Reading a nanobody interface on Mycobacterium gordonae tryptophanase

The surface this binder covers is mostly helical, with a short stretch of loop at one edge, and it mixes hydrophobic side chains, charged ones and exposed backbone. It belongs to tryptophanase from Mycobacterium gordonae, and the sequence used here may be a single domain of that protein. The binder is a nanobody of 115 residues. Every structure and binding outcome below comes from computation, and none from experiment.

Target sequence: MRGTQGGRVVDADARVAWLLADTAGPDLIGAERSRVFIDLGAGDNHLAVHRILTIVGDHRIALPAALLDTLHSWLDHYLGSPEEPRLRALLAAIPCA

Starting nanobody: EVQLVESGGGLVQAGESLRLSCAASGSISSNYLLGWYRQPPGKQREGVAAIIGQVDTFYAESVKGRFAISKANAKNTVYLQMNSLRPEDTAVYYCKVRQIKSTYWGQGTQVTVSS

Structure prediction before any mutation:
Amino acid sequence: MRGTQGGRVVDADARVAWLLADTAGPDLIGAERSRVFIDLGAGDNHLAVHRILTIVGDHRIALPAALLDTLHSWLDHYLGSPEEPRLRALLAAIPCA
Amino acid sequence: EVQLVESGGGLVQAGESLRLSCAASGSISSNYLLGWYRQPPGKQREGVAAIIGQVDTFYAESVKGRFAISKANAKNTVYLQMNSLRPEDTAVYYCKVRQIKSTYWGQGTQVTVSS
């Protein structure tokens, strides 16, 4: 059965992308900030999340504990995918605010 | 649903300006992320510019300083002012509106810049 509970996964992807962009966006600068919001506008939720987490980790921008918990729960939907372990490692490197 | 219609494309000489418009038939709230994307001939689609809220604008490095995105909320319209056009700006330009869960694309408008 596809679509509607897949819509629940899509809702989670979209929520996480928006929440992450809203939370981290003020701390992003220059070309990196622009790439994030342009990608988000394209509707590429996974690309936007991956890019934000990479930038945040590289710059050691702290994220709230509640957001980190949300991101870990979001990744649980992707257990078994080749991307999940990489994103999980990125999350582990992000400081808690 | 939101329908988007792009207009304002055409053939111009290098160094000239064009203004693209993207009219929405449905309501566009102030919290939508609106953007312009382009597909050059034989290349992948790439992001050009985006706007959220009233003043948060974003630009690809290749167009920064030359292009300006703006919107007129009363007209449900987003604009792309393209100045100092170059042949590499040749592409089909698409407007896009992003809500939290959904994304809407226009049909595209051709911009050709000759040397």
């Amino acid at each position: 059965m596809r679509g509607t509970q897949g819509g629940r996964v899509v809702d989670a992807d979209a929520r996480v992308a928006w929440l992450l962009a809203d939370t981290a966006g003020p701390d992003l600068i220059g070309a990196e900030r622009s790439r994030v919001f342009i990608d988000l506008g394209a509707g590429d939720n996974h690309l936007a999340v991956h890019r934000i987490l990479t930038i945040v980790g590289d710059h050691r921008i702290a994220l709230p504990a509640a957001l980190l918990d949300t991101l870990h729960s979001w990744l649980d939907h992707y257990l078994g995918s080749p991307e999940e372990p990489r994103l999980r490692a990125l999350l582990a490197a992000i400081p808690c605010a | 649903e939101v329908q988007l219609v792009e207009s304002g494309g055409g053939l111009v000489q290098a160094g000239e300006s064009l203004r693209l418009s993207c009219a929405a038939s449905g309501s566009i709230s102030s919290n939508y992320l609106l953007g312009w994307y382009r597909q050059p001939p034989g290349k992948q689609r790439e992001g050009v510019a985006a706007i959220i809220g009233q003043v948060d604008t974003f630009y690809a490095e290749s167009v920064k300083g030359r292009f300006a995105i703006s919107k007129a909320n009363a007209k449900n319209t987003v604009y792309l002012q393209m100045n100092s056009l170059r042949p590499e700006d040749t592409a089909v330009y698409y407007c896009k509106v992003r809500q939290i869960k959904s994304t809407y694309w226009g049909q595209g408008t051709q911009v050709t810049v000759s040397s």

Residues are numbered sequentially along each chain, without an antibody numbering scheme. Each mutant is built on the running best and compared with it. Substitutions are always in the nanobody, whose variable loops are called CDR1, CDR2 and CDR3.

1. The first mutant carries K101F in CDR3, where the lysine rests against target D11. This variant is predicted to gain affinity for the target, and it becomes the running best. F101 keeps the contact with D11 and also reaches target R15. An aromatic ring can lie along an arginine side chain, whereas a lysine brings a like charge, which may explain the gain. The binder's pose also shifts, so the benefit need not be entirely local.

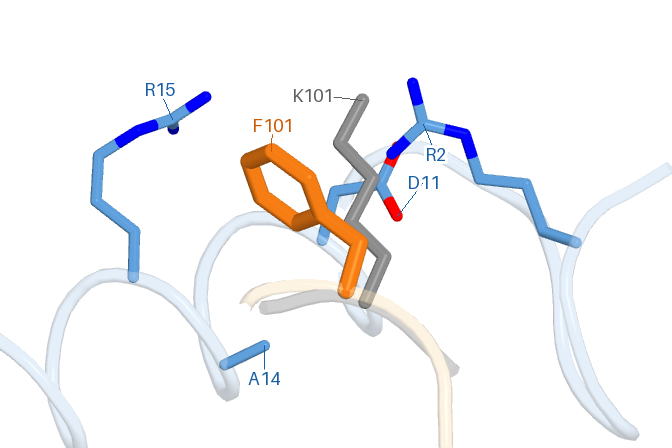
K101F beside target D11, A14 and R15, with the old side chain in gray, the new one in orange and target residues in blue. Here and below, any dashes link polar atoms that lie close in one sampled model; the text counts only contacts that most of the models share.

2. This mutant combines Y59F in CDR2 with I100T in CDR3. Y59 only grazes target S34 and I38, while I100 lies against target W18 and hydrogen bonds to it through its own backbone. In the model, the pair seems inconsequential for binding, and the running best stands. Both new residues repeat the old contacts. Threonine is branched like isoleucine, and the backbone bond does not require a particular side chain, so little appears to be disturbed.

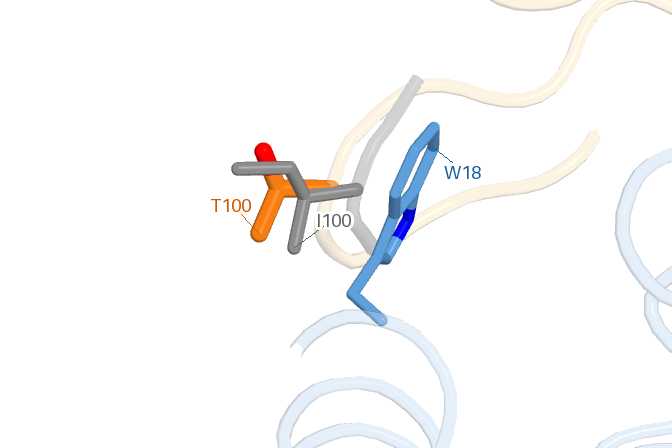
I100T next to target W18.

3. Next come N31M in CDR1 and A50V in CDR2. N31 brushes target W18, and the small A50 sits against target I38. Predicted affinity after these substitutions is sharply reduced, and both are dropped. The mutant cannot be placed on the target with confidence, so there are no new contacts to read. Valine may be too bulky for the space beside I38, but the methionine could also be responsible.

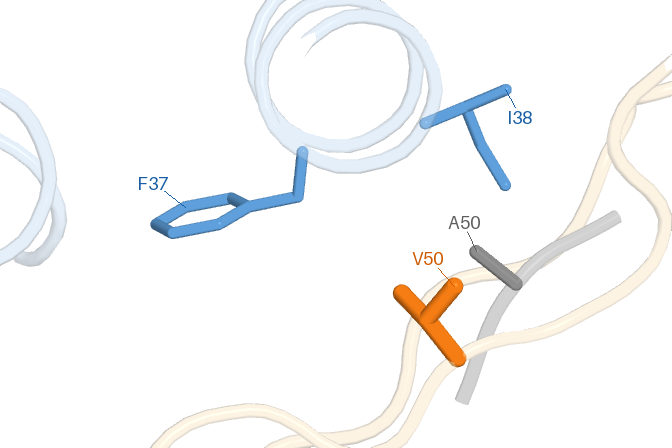
A50V with target F37 and I38.

4. F58L alters a CDR2 ring that spans target R33, S34, F37 and I38. The substitution likely makes the nanobody a much looser binder than the running best, and it is not kept. No reliable pose emerges. Leucine is still hydrophobic, so the inference is that this stretch of helix needs the breadth and flat shape of the ring.

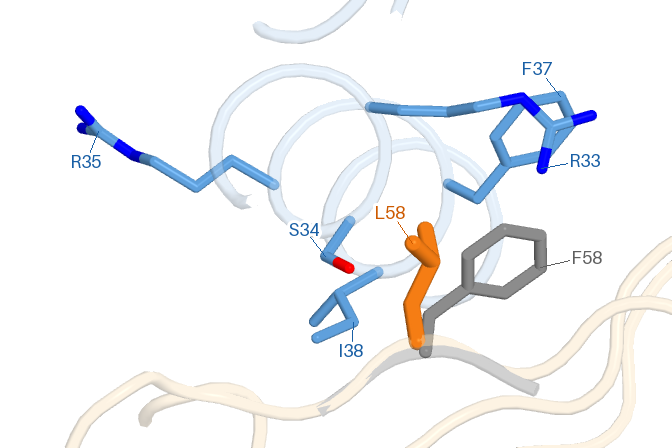
F58L laid onto the earlier design's pose, near target R33, S34, F37 and I38.

5. Two CDR3 neighbors change together in I100V and F101Y. I100 has its side-chain contact and backbone bond with target W18, and F101 touches target D11 and R15. The nanobody carrying both is predicted to match the running best, which stays in place. V100 still touches W18 but loses the backbone bond. Y101 lies against target A14 and R15 and hydrogen bonds to R15, giving up D11. These small gains and losses may cancel, or each may matter little.

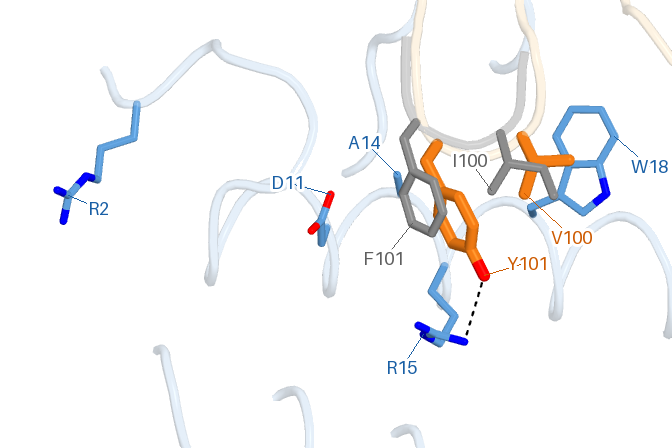
I100V and F101Y with target D11, A14, R15 and W18.

6. R98V replaces a well-connected CDR3 residue. The arginine touches target W18, L40, G41 and G43, and it hydrogen bonds to target N45 and the backbone of L40. The computed outcome is a large loss of binding, so R98 remains. The model finds no dependable pose for the mutant. Valine is short, branches close to the backbone and has no polar tip, so it probably cannot engage the end of this helix and the loop beyond.

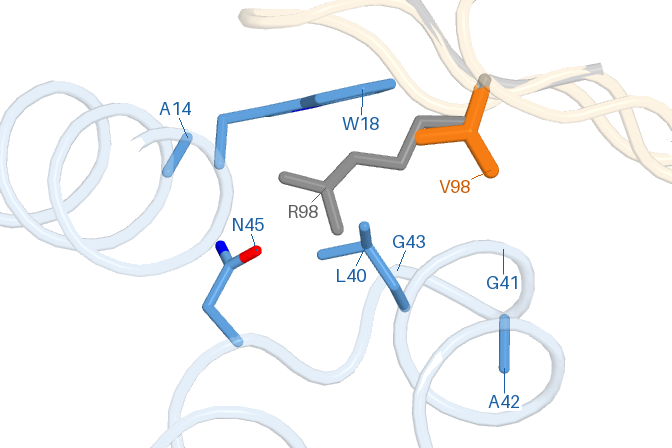
R98V laid onto the earlier design's pose, near target W18, L40, G41, G43 and N45.

7. This mutant pairs I52W in CDR2 with Y104V in CDR3. I52 contacts target W18, and Y104 has only a glancing contact with target G3. The variant is expected to keep the affinity of the running best, and it is not adopted. W52 still meets W18, while V104 has no consistent partner. Elsewhere, binder D56 gains a salt bridge to target R33, and binder K96 comes against target G41. There seems to be room for a large ring at position 52, though this combination draws no net benefit from it.

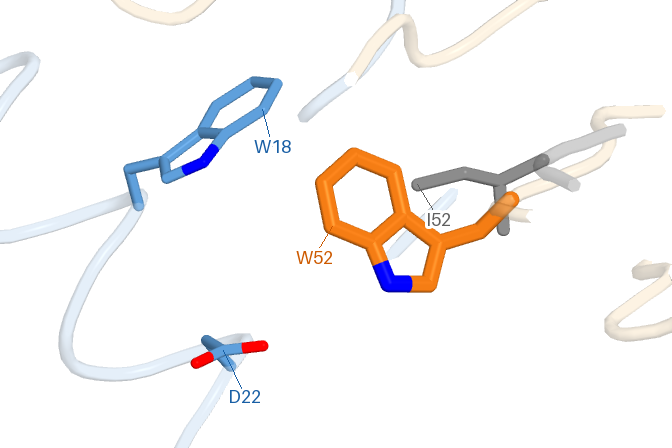
I52W near target W18 and D22.

8. I52H and I100G change two isoleucines that both lean on target W18, with I100 also making its backbone bond there. Placed in the running best, they appear strongly unfavorable to predicted binding and are discarded. H52 still contacts W18, but G100 hardly reaches it, and binder R98 loses its side-chain packing with target L40, G41 and G43. Glycine removes a side chain and adds flexibility, which could unsettle CDR3 as a whole. A contribution from the more polar histidine cannot be excluded.

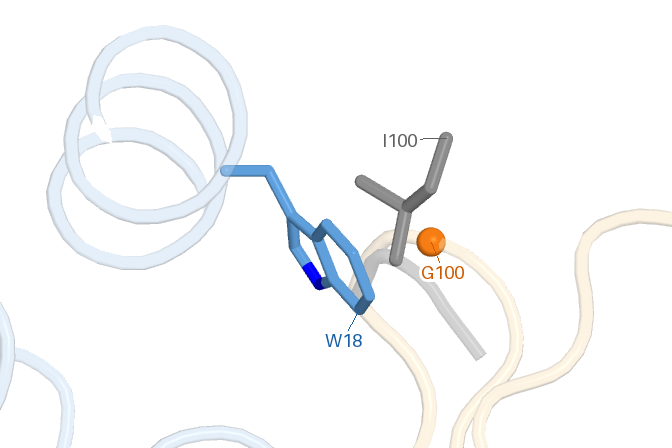
I100G next to target W18.

9. Y59H returns to the CDR2 tyrosine that skims target S34 and I38. Modelled affinity after the substitution is essentially unchanged, as is the running best. Histidine makes the same faint contacts. Position 59 probably lies too near the margin for the choice of ring to count, in contrast to its neighbor F58.

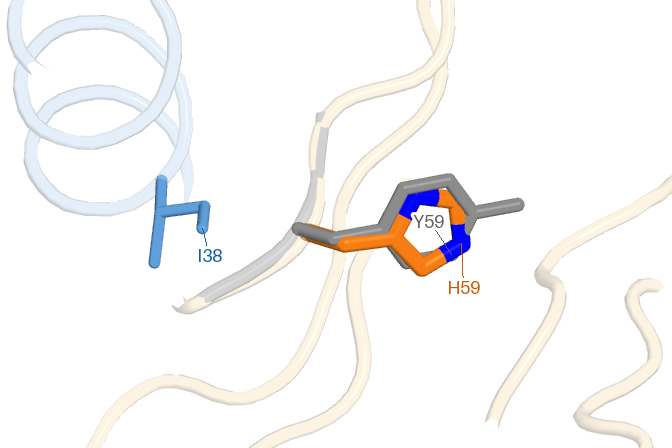
Y59H near target I38.

10. I100R puts a long, charged side chain in place of the isoleucine against target W18. It likely makes the binder neither tighter nor looser, and I100 is retained. R100 preserves both the W18 contact and the backbone bond, and it adds a salt bridge to target D22. An exposed salt bridge often gives little net energy, because both charges already interact well with water, and that may be the case here.

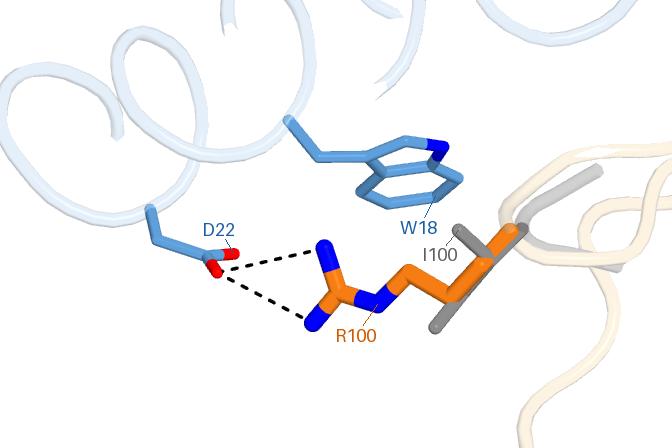
I100R with target W18 and D22.

11. R98I again replaces the arginine that reaches target W18, L40, G41, G43 and N45. The resulting nanobody is predicted to fall far short of the running best in binding and is set aside. As with valine, its placement on the target is uncertain. The extra carbon does not help, which suggests that a branched, purely hydrophobic side chain is a poor partner for the backbone polar groups here.

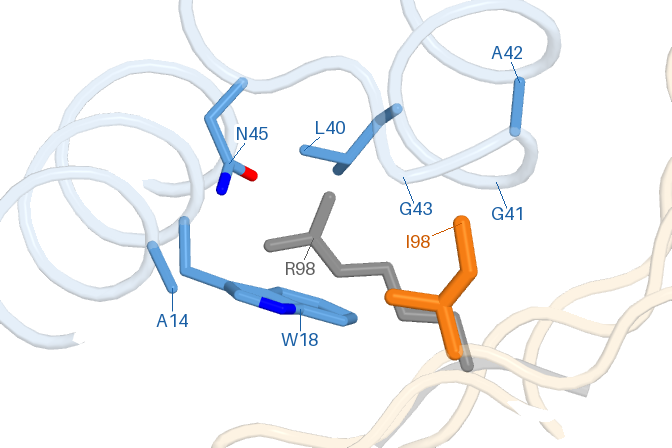
R98I laid onto the earlier design's pose, near target W18, L40, G41, G43 and N45.

12. L33I swaps one isomer for another in CDR1. In the running best, the leucine touches target F37, L40 and G41. The predicted outcome is a gain in binding, and this mutant, carrying L33I and K101F, becomes the running best. I33 keeps L40 and G41 and contacts target W18 in place of F37, while binder Y37 loses its contact with G41. Moving the branch point may fit this hydrophobic patch better. The contacts alone do not settle it, since the starting leucine had these same partners.

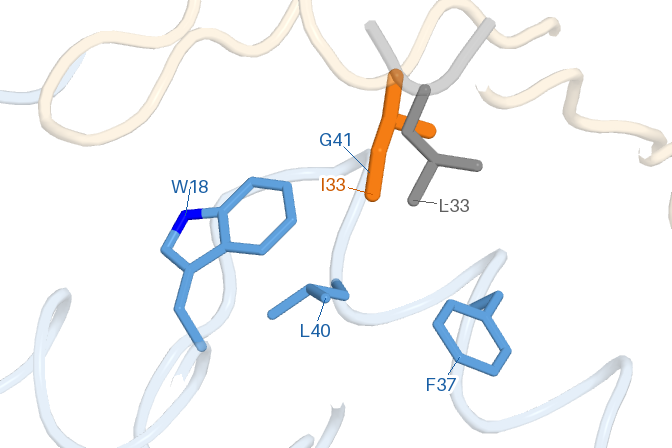
L33I among target W18, F37, L40 and G41.

13. S102G removes a CDR3 side chain that has no regular contact with the target. The variant is predicted to lose affinity, so the serine stays. G102 makes no lasting contact either, but binder R98 loses its contact with target G43. The effect is probably indirect, with a more flexible loop holding its contact residues less precisely.

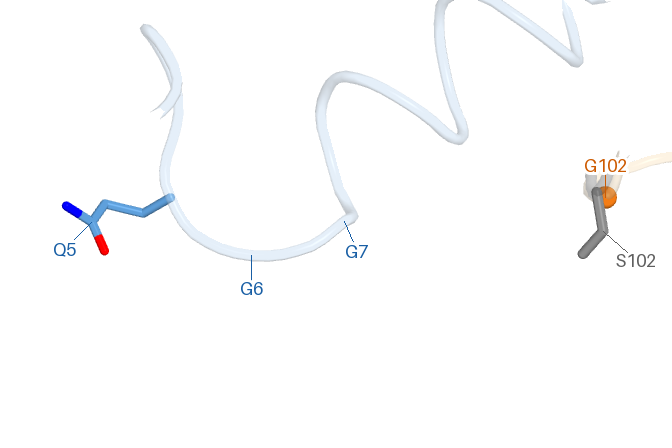
S102G near target Q5, G6 and G7.

14. D56E lengthens an acidic CDR2 residue that has no steady partner in the running best. It seems inconsequential for predicted binding and is not carried forward. E56 forms a salt bridge with target R33, and binder Y37 regains contact with target G41. As with I100R, the new charge pair may only repay the cost of shedding water and ordering the side chains.

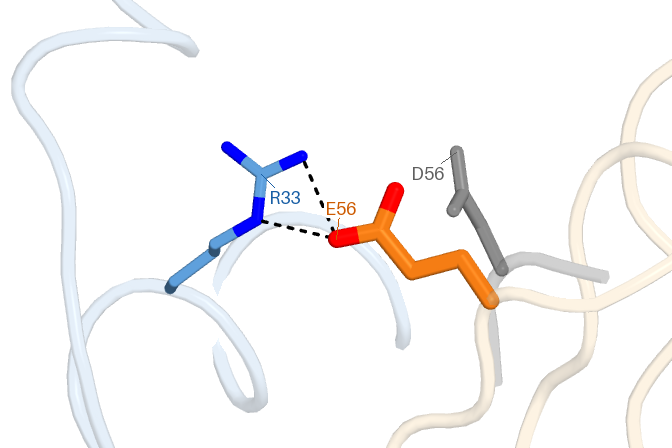
D56E next to target R33.

15. F101Y now appears alone, at a ring that touches target D11, A14 and R15 in the running best. Computed affinity after the substitution is about the same, and F101 is kept. Tyrosine retains D11 and hydrogen bonds to R15, but it no longer lies against A14 or R15. Together with mutant 5, this suggests that the ring supplies the benefit and the hydroxyl is optional.

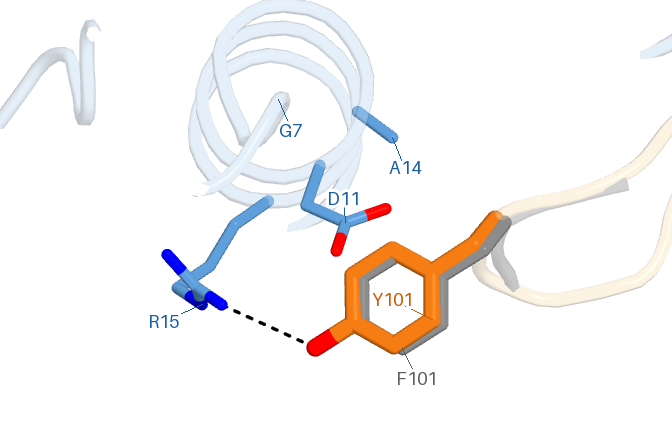
F101Y with target D11, A14 and R15.

16. Y32H changes a CDR1 tyrosine that rests on target W18. The mutant is likely neither a tighter nor a looser binder, and the running best holds. H32 has no persistent target contact, and binder F101 loses touch with target A14. Neither contact seems essential, perhaps because binder I33 and I100 still cover W18.

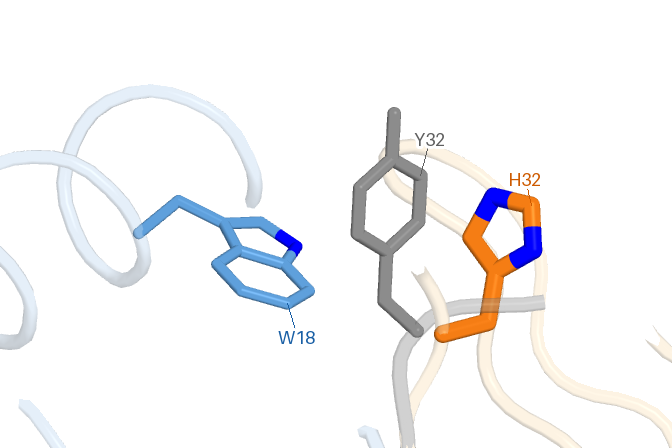
Y32H near target W18.

17. Y59F, seen earlier in a pair, now removes only the hydroxyl from the ring that grazes target S34 and I38. This nanobody is predicted to bind on a par with the running best and does not replace it. F59 keeps the same light contacts, and binder F101 again loses target A14. The result agrees with the picture of position 59 as peripheral.

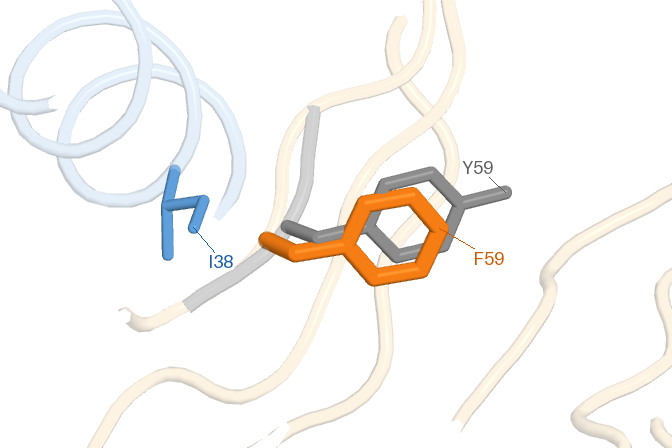
Y59F near target I38.

18. R98Q and T103G both fall in CDR3. R98 touches target W18, L40, G41 and G43 and hydrogen bonds to N45 and the L40 backbone, while T103 touches G43. The modelled outcome is a gain in binding, and both substitutions are kept. Q98 contacts G41 and G43 and hydrogen bonds to the G43 backbone, while G103 has no stable target contact. Binder Y37 gains contact with G41 and a bond to its backbone, and binder I100 reaches target A14 but loses its backbone bond to W18. Unlike valine or isoleucine, glutamine is slender near the backbone and has a polar tip, and removing the threonine may give it room at G43. Neither substitution is tested alone, so the credit belongs to the pair.

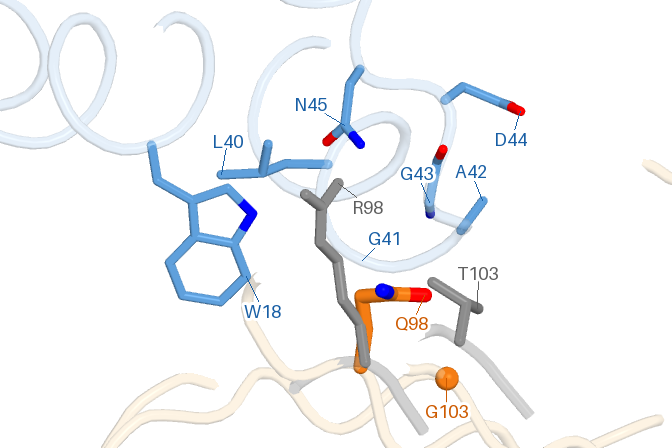
R98Q and T103G with target L40, G41, A42, G43 and N45.

The best design overall carries L33I, R98Q, K101F and T103G. It is predicted to bind far better than the starting nanobody, and its interface is modelled with confidence.

Final nanobody: EVQLVESGGGLVQAGESLRLSCAASGSISSNYILGWYRQPPGKQREGVAAIIGQVDTFYAESVKGRFAISKANAKNTVYLQMNSLRPEDTAVYYCKVQQIFSGYWGQGTQVTVSS

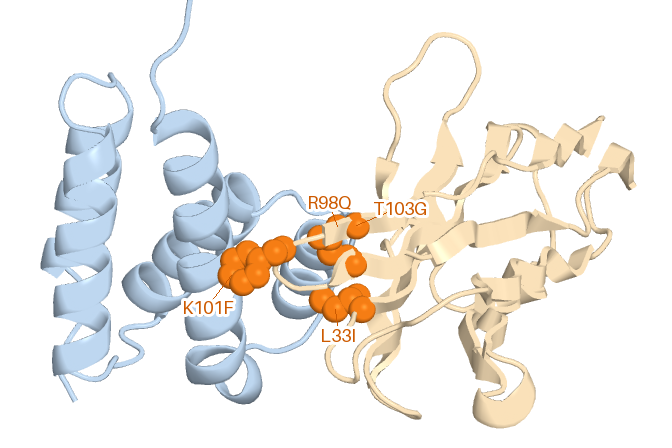
The whole final complex, with the target in pale blue, the binder in pale orange and the side chains that differ from the start as orange spheres.

On the target helix running from R33 to I38, the predictions favor a broad aromatic ring at binder position 58, where leucine is not enough. Binder A50 sits against target I38 and is safest left small, although its replacement appears only in a pair. At the end of this helix and in the following loop, the target offers backbone for hydrogen bonding. Binder Y37, K96 and Q98 meet it at I38, G41, A42 and G43, though Y37 and K96 are never varied. Position 98 is best served by a long side chain with a polar tip, either arginine or glutamine accompanied by G103, and valine and isoleucine are to be avoided there.

Around target W18, the predictions favor isoleucine over leucine at binder position 33. Position 100 accepts isoleucine, threonine, valine or arginine, and an aromatic ring at 101 suits target D11, A14 and R15. Glycine needs judging site by site, since it is unfavorable at 102, suspect at 100 and part of a favorable pair at 103. Changes at binder positions 32 and 59, and added salt bridges to target D22 or R33, bring little predicted benefit. The models chiefly favor closely fitted hydrophobic side chains on the helices, with polar groups that reach the exposed backbone.